Engineer: A proline at the end of a strand, next to a cysteine, marks the site on this target, a CheW-like domain-containing protein from Oceanospirillales.

The target sequence is: MTQSMIYLRFEIAGQVYALASDAIVEVIPCIPVNGMAHTSPAVAGTLNYRGGLIPVIDLAMLFNEQPSARYTSTRTVVVNYREVDGETLHLALIAEQATETMKLDDEAFNPQVINNGHIPYSGAATLETGQLLYRLEVHDILPPDLQGQLYPQHHLDEESVNHVD

The starting minibinder, 63 residues long, is: SKEERLIREFMEEYGITLLPEQIELVKEYYKELKENGLAYPGEDGKLKVPAAAYLQAELREAR

A model of the two together, with the target as the first chain:
């Protein structure tokens, strides 16, 4: 049976993406942060979230090697990145044009994907405008080496598979 | 300042604790929001960004 879900709409390098609301904790105005030494340029810095430091990733820098534009439509999105031993690992994302939600059926996304290796996604939908909307999964958003760099204590699987079943 | 306190209190509602240098950067963002008629962290301590308000209402129970 088809089920609708609320998605946060945003952009990376002018392409439109969707992130399911159940992975999202907060969407707030962009919080400019300073980078961390000896890390990927995509790591914009850290935030103190509920007493713990979490990494802040600039999605445009990660996937397009250019920092996100400093517009009022740019937001900081706190997500539930992973659960490890009952602990939720949080991640903050800087995302452009992250100001609208969309209600879409799961069937709207076609999982048959031609991946150029640029930005991982789990499916695509065609908007009424004819534009493609790409669905991102939180688990897929970080490359494995960055994942290990940001969460070294949790020893995350380098070849983890999103819901193979 | 009063503006700094409102910004700090607003972010704390979302679990974010800001460093002093981050507060200065956030003030610049709020100045742009106000100049464009989008939002201002006013006397009530609420940041009223139209699109963010809709999103926060739909996502609130994730907090």
């Amino acid at each position: 049976m088809t089920q609708s879900m609320i998605y946060l709409r945003f952009e990376i390098a002018g392409q439109v993406y969707a992130l399911a609301s159940d992975a999202i904790v907060e969407v707030i105005p962009c919080i400019p942060v300073n980078g961390m030494a000896h890390t990927s340029p995509a790591v914009a810095g850290t935030l103190n979230y509920r007493g713990g430091l979490i990494p802040v990733i600039d999605l445009a820098m990660l996937f397009n090697e250019q920092p996100s534009a400093r517009y009022t439509s740019t937001r900081t999105v706190v997500v539930n990145y992973r659960e490890v031993d009952g602990e939720t690992l949080h991640l903050a994302l800087i995302a452009e044009q992250a100001t609208e939600t969309m209600k879409l059926d799961d069937e709207a996304f076609n999982p048959q994907v031609i991946n150029n290796g640029h930005i991982p996604y789990s499916g695509a939908a065609t908007l009424e405008t004819g534009q493609l909307l790409y669905r991102l999964e939180v688990h897929d958003i970080l490359p494995p080496d960055l994942q290990g760099q940001l969460y070294p204590q949790h020893h995350l699987d380098e070849e983890s598979v999103n819901h193979v079943d | 300042s009063k503006e700094e306190r409102l910004i700090r209190e607003f972010m704390e509602e979302y679990g974010i604790t800001l460093l002093p240098e981050q507060i200065e950067l956030v003030k610049e963002y709020y100045k742009e929001l106000k100049e464009n008629g989008l939002a201002y962290p006013g006397e009530d301590g609420k940041l009223k960004v139209p699109a963010a308000a809709y999103l926060q209402a739909e996502l609130r129970e994730a907090r």

Analyst: Every structure and binding outcome here comes from computation, not experiment. Each variant of the binder is compared with the baseline, the best design so far. The start has no reliable predicted pose, so its contacts are unknown.

Engineer: Take the binder's Ala62 to Tyr, in helix 3. Is that a stronger binder, a weaker one, or no change?

Analyst: No real change is predicted, so alanine stays. The pose remains uncertain, and the added ring brings no evident benefit.

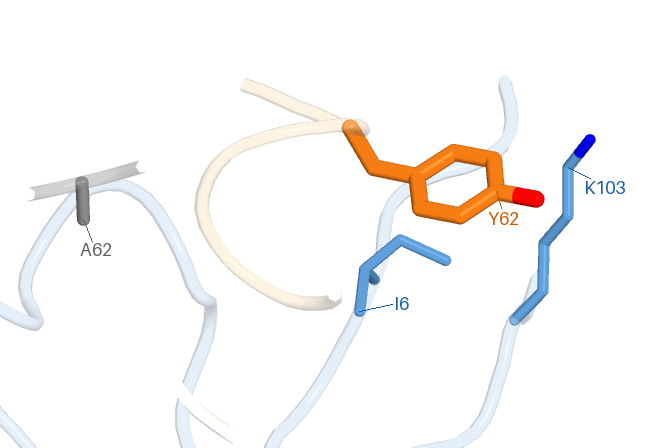
Ala62 to Tyr near target Ile6 and Lys103, with the old side chain gray, the new one orange and target residues blue. In every panel, a dashed line is a polar contact in that particular model; the text counts only contacts that most of the models share.

Engineer: Can Gly15 to Asn, in the loop after helix 1, out-bind the baseline?

Analyst: No, it is predicted to fall short. Glycine may allow a turn that suits this loop, though there is no dependable pose to check.

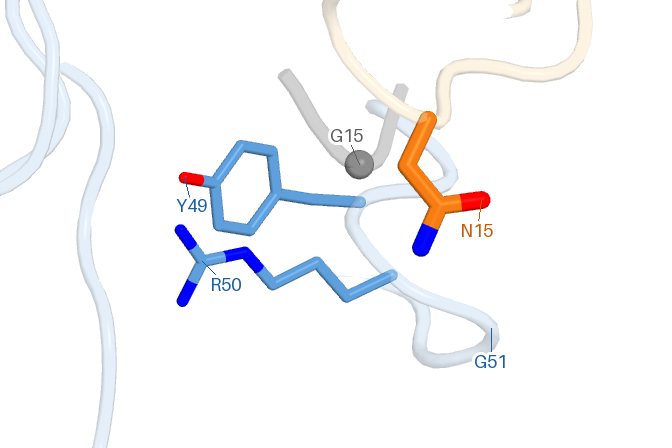
Gly15 to Asn, with target Tyr49, Arg50 and Gly51.

Engineer: How does Gln22 to Trp, in helix 2, alter the interaction?

Analyst: The predicted interaction is diminished. The contacts are unresolved, but a bulky ring may be hard to accommodate here.

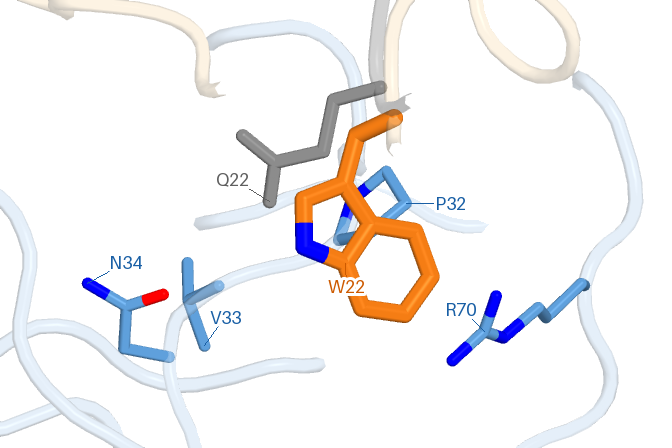
Gln22 to Trp, with target Pro32, Val33, Asn34 and Arg70.

Engineer: Sort Gln56 to Phe, in helix 3: stronger, weaker or unchanged?

Analyst: Weaker, by prediction, and still without a clear pose. Phenylalanine lacks the amide's ability to hydrogen-bond, which may be the cost.

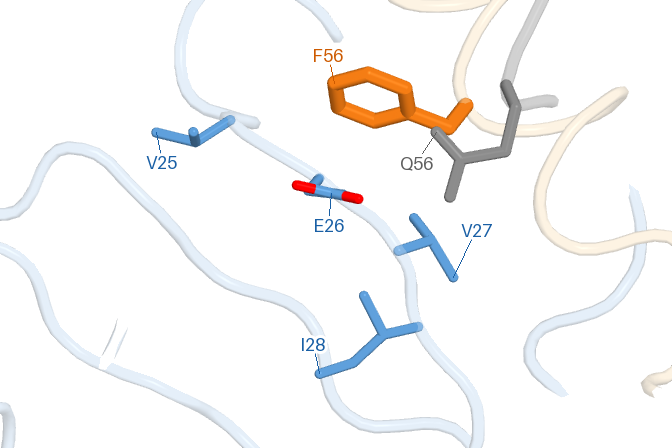
Gln56 to Phe, with target Val25 through Ile28.

Engineer: Can the loop mutation Thr17 to Ser beat the baseline?

Analyst: No, it roughly ties in the predictions, and threonine stays. Serine keeps the hydroxyl, so the methyl group seems to matter little here.

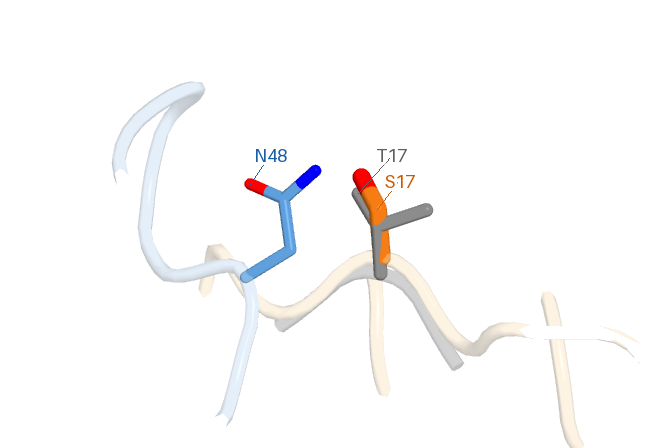
Thr17 to Ser beside target Asn48.

Engineer: What happens with Tyr14 to Phe, Tyr29 to Phe and Leu59 to Gly together, one in each helix?

Analyst: The modelled interaction weakens. The tyrosines lose their hydroxyls and glycine tends to loosen a helix, but these effects cannot be separated.

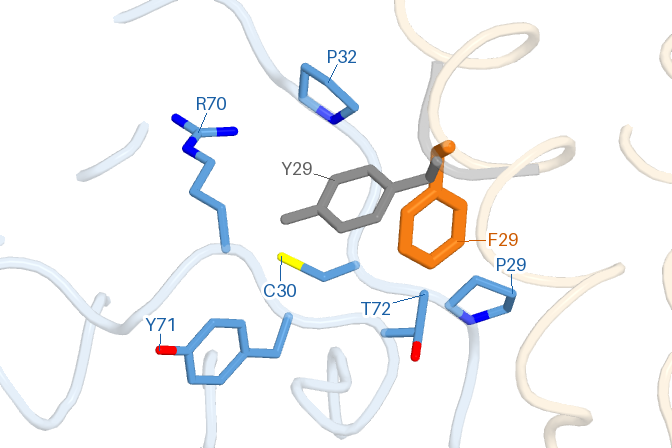
Tyr29 to Phe, with target Pro29, Cys30, Pro32 and Thr72.

Engineer: Which bin takes Gln22 to Asp: stronger, weaker or no change?

Analyst: No appreciable change is predicted, so glutamine stays. This position apparently accepts a small acid more readily than tryptophan.

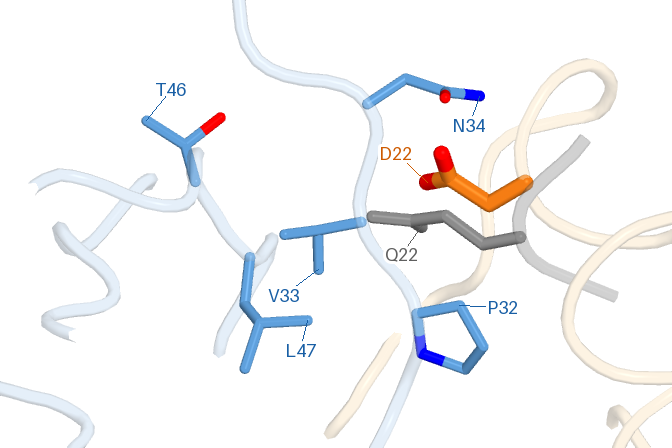
Gln22 to Asp, with target Pro32, Asn34, Thr46 and Leu47.

Engineer: Can Leu59 to Asp, in helix 3, out-bind the baseline?

Analyst: No, its computed binding is weaker. No trustworthy pose emerges, but trading a hydrophobic side chain for a short charged one could cost packing or helix stability.

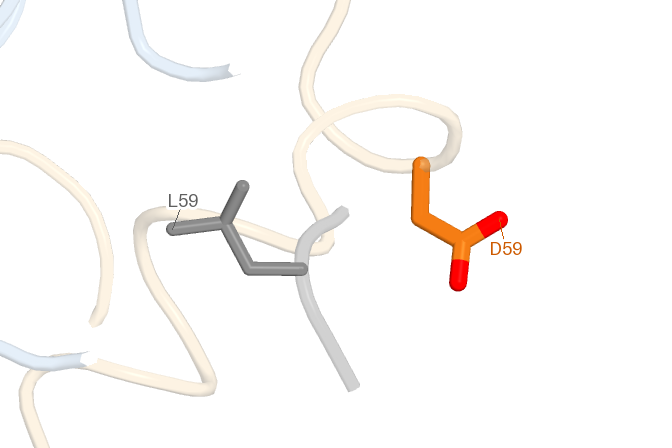
Leu59 to Asp, with no target residue close enough to be drawn.

Engineer: How does Ile16 to Phe in the loop, with Gln22 to Asp and Leu25 to Tyr in helix 2, affect the interaction?

Analyst: It is predicted to diminish. Asp22 alone is about neutral, which casts suspicion on the larger rings, though neither is isolated and no contacts settle it.

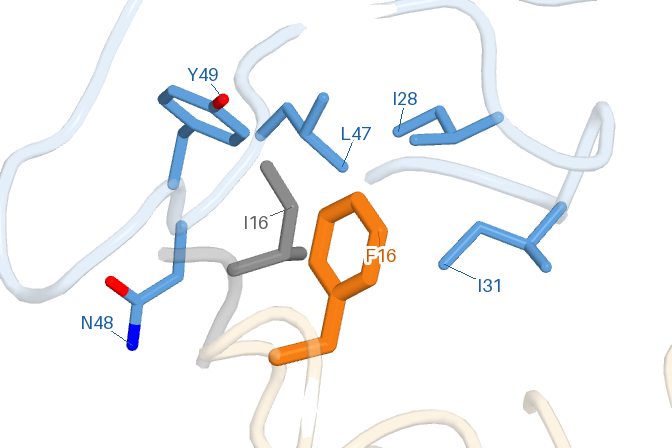
Ile16 to Phe, with target Ile28, Ile31, Leu47 and Tyr49.

Engineer: Consider Gly15 to Leu, Leu33 to Ala in helix 2, and Arg63 to Glu at the tail. Stronger, weaker or the same?

Analyst: Weaker in the model. A stiffer loop, lost hydrophobic surface or the reversed charge could each contribute, and the pose is too uncertain to say which.

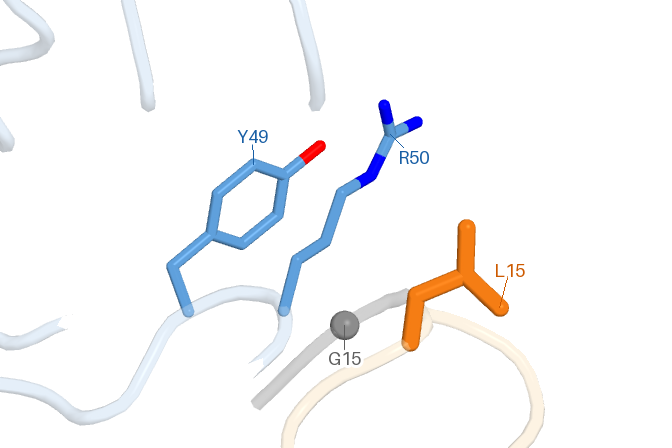
Gly15 to Leu, with target Tyr49 and Arg50.

Engineer: Can Leu47 to Trp, in the binder's second strand, outdo the baseline?

Analyst: No, predicted binding is about level, and the start remains the baseline. This position may lie away from the target.

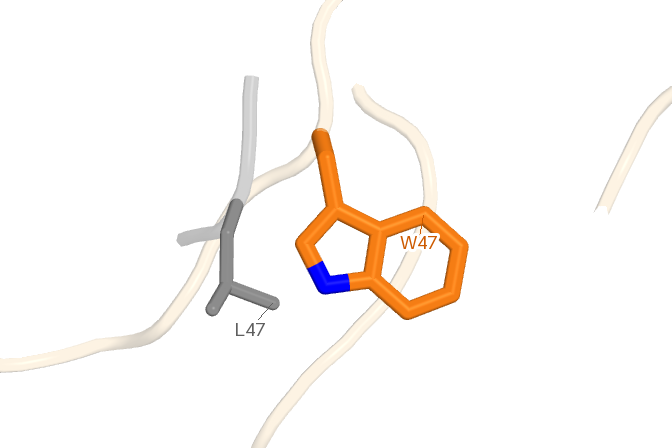
The binder's Leu47 to Trp, with no target residue near enough to show.

Engineer: State how Phe10 to Tyr, in helix 1, alters the interaction.

Analyst: The predicted interaction is enhanced, and this becomes the baseline. There is now a credible pose, with Tyr10 resting against target Pro29. The added hydroxyl shows no hydrogen bond to the target, so the contacts do not fully explain the gain.

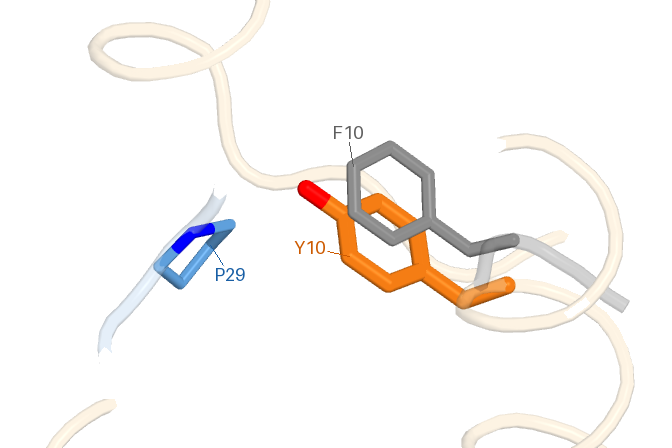
Phe10 to Tyr beside target Pro29.

Engineer: In that pose, binder Gln56 lies against target Glu26 and hydrogen-bonds to it and to the backbone of target Val27. Is Gln56 to Leu stronger, weaker or unchanged?

Analyst: Far weaker, as predicted binding goes, and the pose becomes uncertain. Leucine is similar in size, but its side chain cannot hydrogen-bond, so it probably leaves the edge of the target's strand without a polar partner.

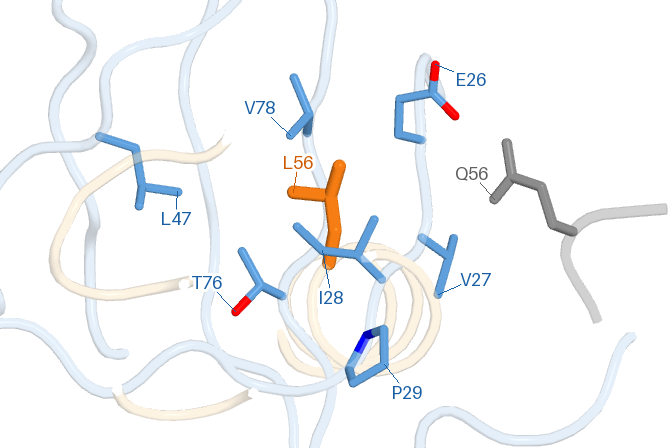
Gln56 to Leu overlaid on the baseline pose, with target Glu26 through Pro29.

Engineer: Binder Leu55, in helix 3, contacts target Leu8, Val27, Thr99 and Glu100. Can Leu55 to Lys out-bind the baseline?

Analyst: No, it is predicted to fall far short, with no settled pose. Burying a charge beside target Leu8 and Val27 likely costs more than any attraction to target Glu100 repays.

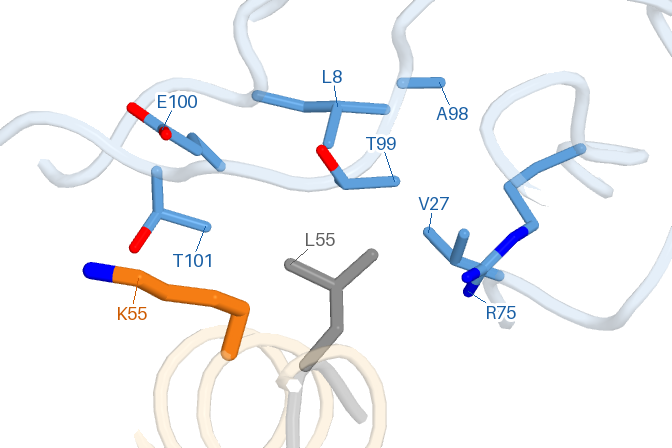
Leu55 to Lys, with target Leu8, Val27, Thr99 and Glu100.

Engineer: Binder Ile16 nestles among target Ile28, Ile31, Leu47 and Tyr49. What does Ile16 to Tyr do?

Analyst: It diminishes the modelled interaction and leaves the placement unclear. This hydrophobic patch may suit a compact branched side chain better than a ring, which also fits the weaker variant containing Phe16.

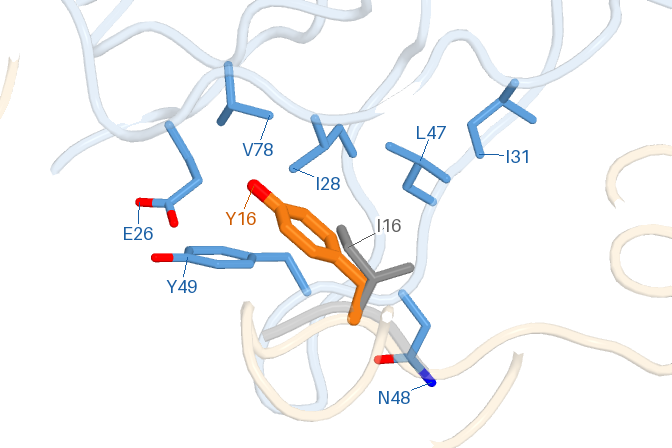
Ile16 to Tyr, with target Ile28, Ile31, Leu47 and Tyr49.

Engineer: Gln56 to Asn shortens the amide that reaches target Glu26 and Val27. Stronger, weaker or no change?

Analyst: Weaker by prediction, with no reliable pose. In this baseline, the shorter side chain may struggle to reach the same partners.

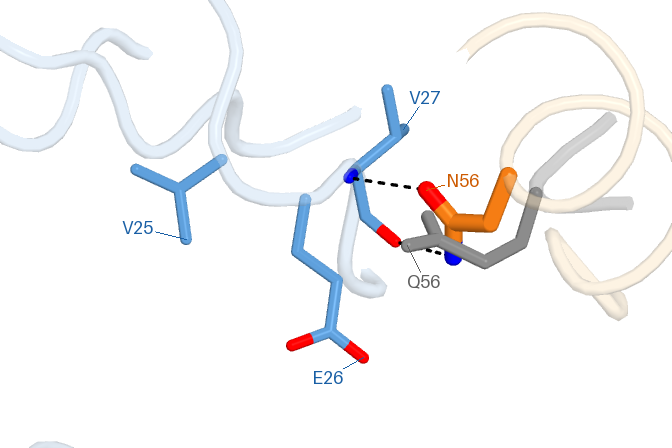
Gln56 to Asn, with target Val25, Glu26 and Val27.

Engineer: Binder Leu33 touches target Thr72. Can Leu33 to Trp out-bind the baseline?

Analyst: Yes, by a large predicted margin, and it is carried forward with Tyr10. Trp33 lies against target Pro29, and a broad aromatic face is a good partner for a proline ring, which plausibly explains the gain. Elsewhere, binder Tyr29 picks up contact with target Arg70, while binder Arg63 loses a hydrogen bond to the backbone of target Val25.

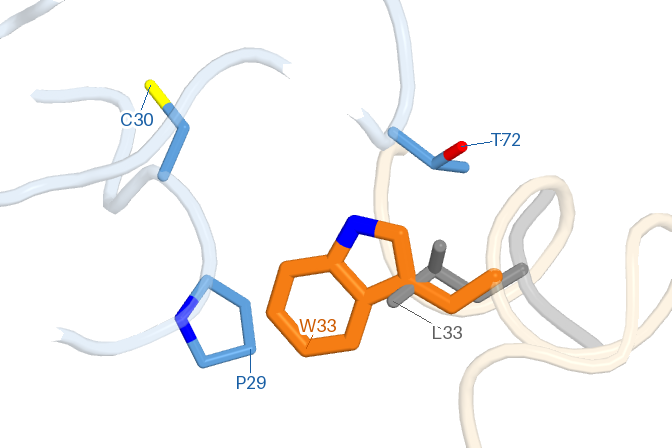
Leu33 to Trp, with target Pro29, Cys30 and Thr72.

Engineer: Take Tyr30 to Phe, Ala52 to Ile and Gln56 to Asn together. Tyr30, in helix 2, has no lasting target contact. Ala52, in helix 3, only grazes target Val27, Pro29 and Arg75, and Gln56 still bonds to target Glu26 and Val27. How does the interaction change?

Analyst: It is greatly enhanced in the prediction, and all three mutations enter the baseline. Phe30 meets target Pro29 and Ile31, while Ile52 fits against target Ile28, Pro29 and Arg75. Asn56 touches target Val27 and keeps the bond to its backbone, but gives up target Glu26.

Neighbours shift too. Binder Ile16 gains target Ile28 and Tyr49 and leaves target Ile31, which binder Val26 now touches. Binder Gln22 loses a hydrogen bond to the backbone of target Thr46, and binder Tyr29 leaves target Arg70.

Fuller hydrophobic packing around the proline is a likely reason, but no single mutation can take the credit. Asn56 alone is unfavorable on an earlier baseline, so here it may either suit the altered packing or be a cost the others outweigh.

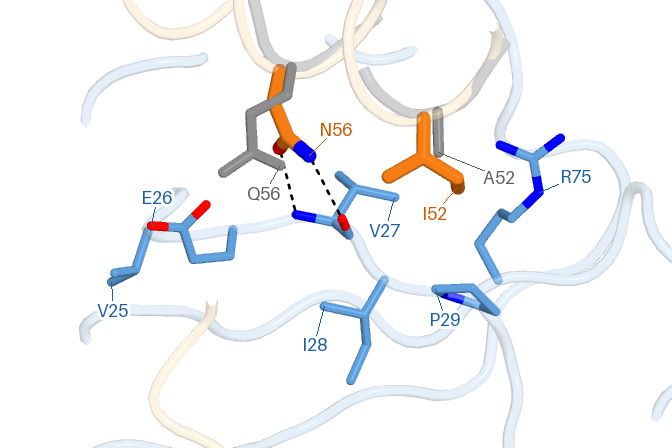
Gln56 to Asn and Ala52 to Ile, with target Val25 through Pro29 and Arg75.

Engineer: Sort the combination of Leu19 to Arg, Glu58 to Asn and Leu59 to Lys. Leu19, in a loop, brushes target Asn34 and Asn48. In helix 3, Glu58 hydrogen-bonds to target Thr101, and Leu59 sits against target Ser21, Ile24 and Thr101. Stronger, weaker or unchanged?

Analyst: Far weaker in the prediction, with no dependable pose, so the baseline stands. Losing the hydrophobic contact of Leu59 is a plausible cause, since the variants with aspartate or glycine there also fare worse. The other two mutations may contribute as well.

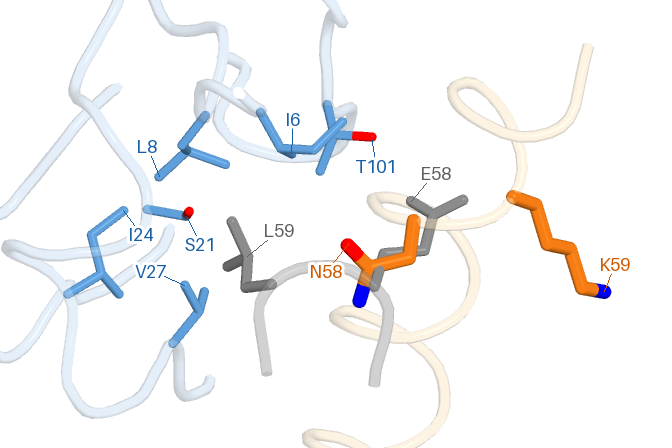
Leu59 to Lys and Glu58 to Asn overlaid on the baseline pose, with target Ser21, Ile24 and Thr101.

Engineer: Which design ranks best overall?

Analyst: The one carrying Phe10 to Tyr, Tyr30 to Phe, Leu33 to Trp, Ala52 to Ile and Gln56 to Asn. It ranks far above the start, with a confidently predicted interface.

Its sequence is: SKEERLIREYMEEYGITLLPEQIELVKEYFKEWKENGLAYPGEDGKLKVPAIAYLNAELREAR

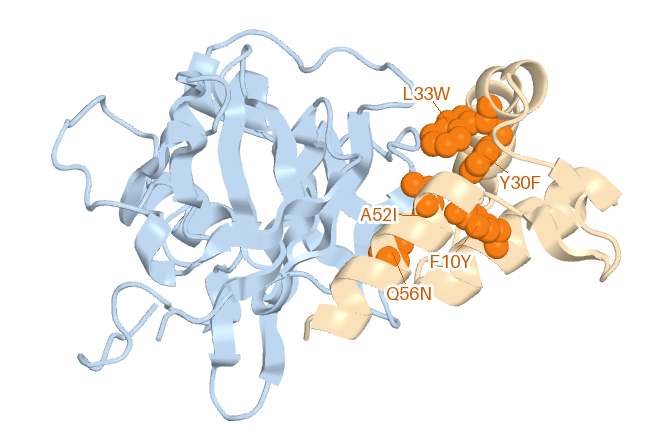
The whole final complex, with the target pale blue, the binder pale orange and side chains that differ from the start as orange spheres.

Engineer: What does this target want from a binder?

Analyst: The predictions favor aromatic and branched hydrophobic side chains around target Pro29, supplied here by binder Tyr10, Tyr29, Phe30, Trp33 and Ile52. Of these, Tyr10 and Trp33 have support from single mutations.

On either side, they favor aliphatic packing: binder Ile16 against target Ile28, Leu47 and Tyr49, binder Leu55 against target Leu8 and Val27, and binder Leu59 against target Ile24. They also favor an amide at binder position 56 to bond with the backbone of target Val27, either glutamine or, alongside Phe30 and Ile52, asparagine. In the modelled loop, binder Gly15 and Thr17 pair backbone to backbone with target Arg50 and Asn48 respectively, and the glycine appears worth keeping.

The predictions disfavor charges at binder positions 55 and 59, nonpolar side chains at 56, and bulky rings at 16 and 22. Added bulk appears to pay where it closes around the target's Pro29.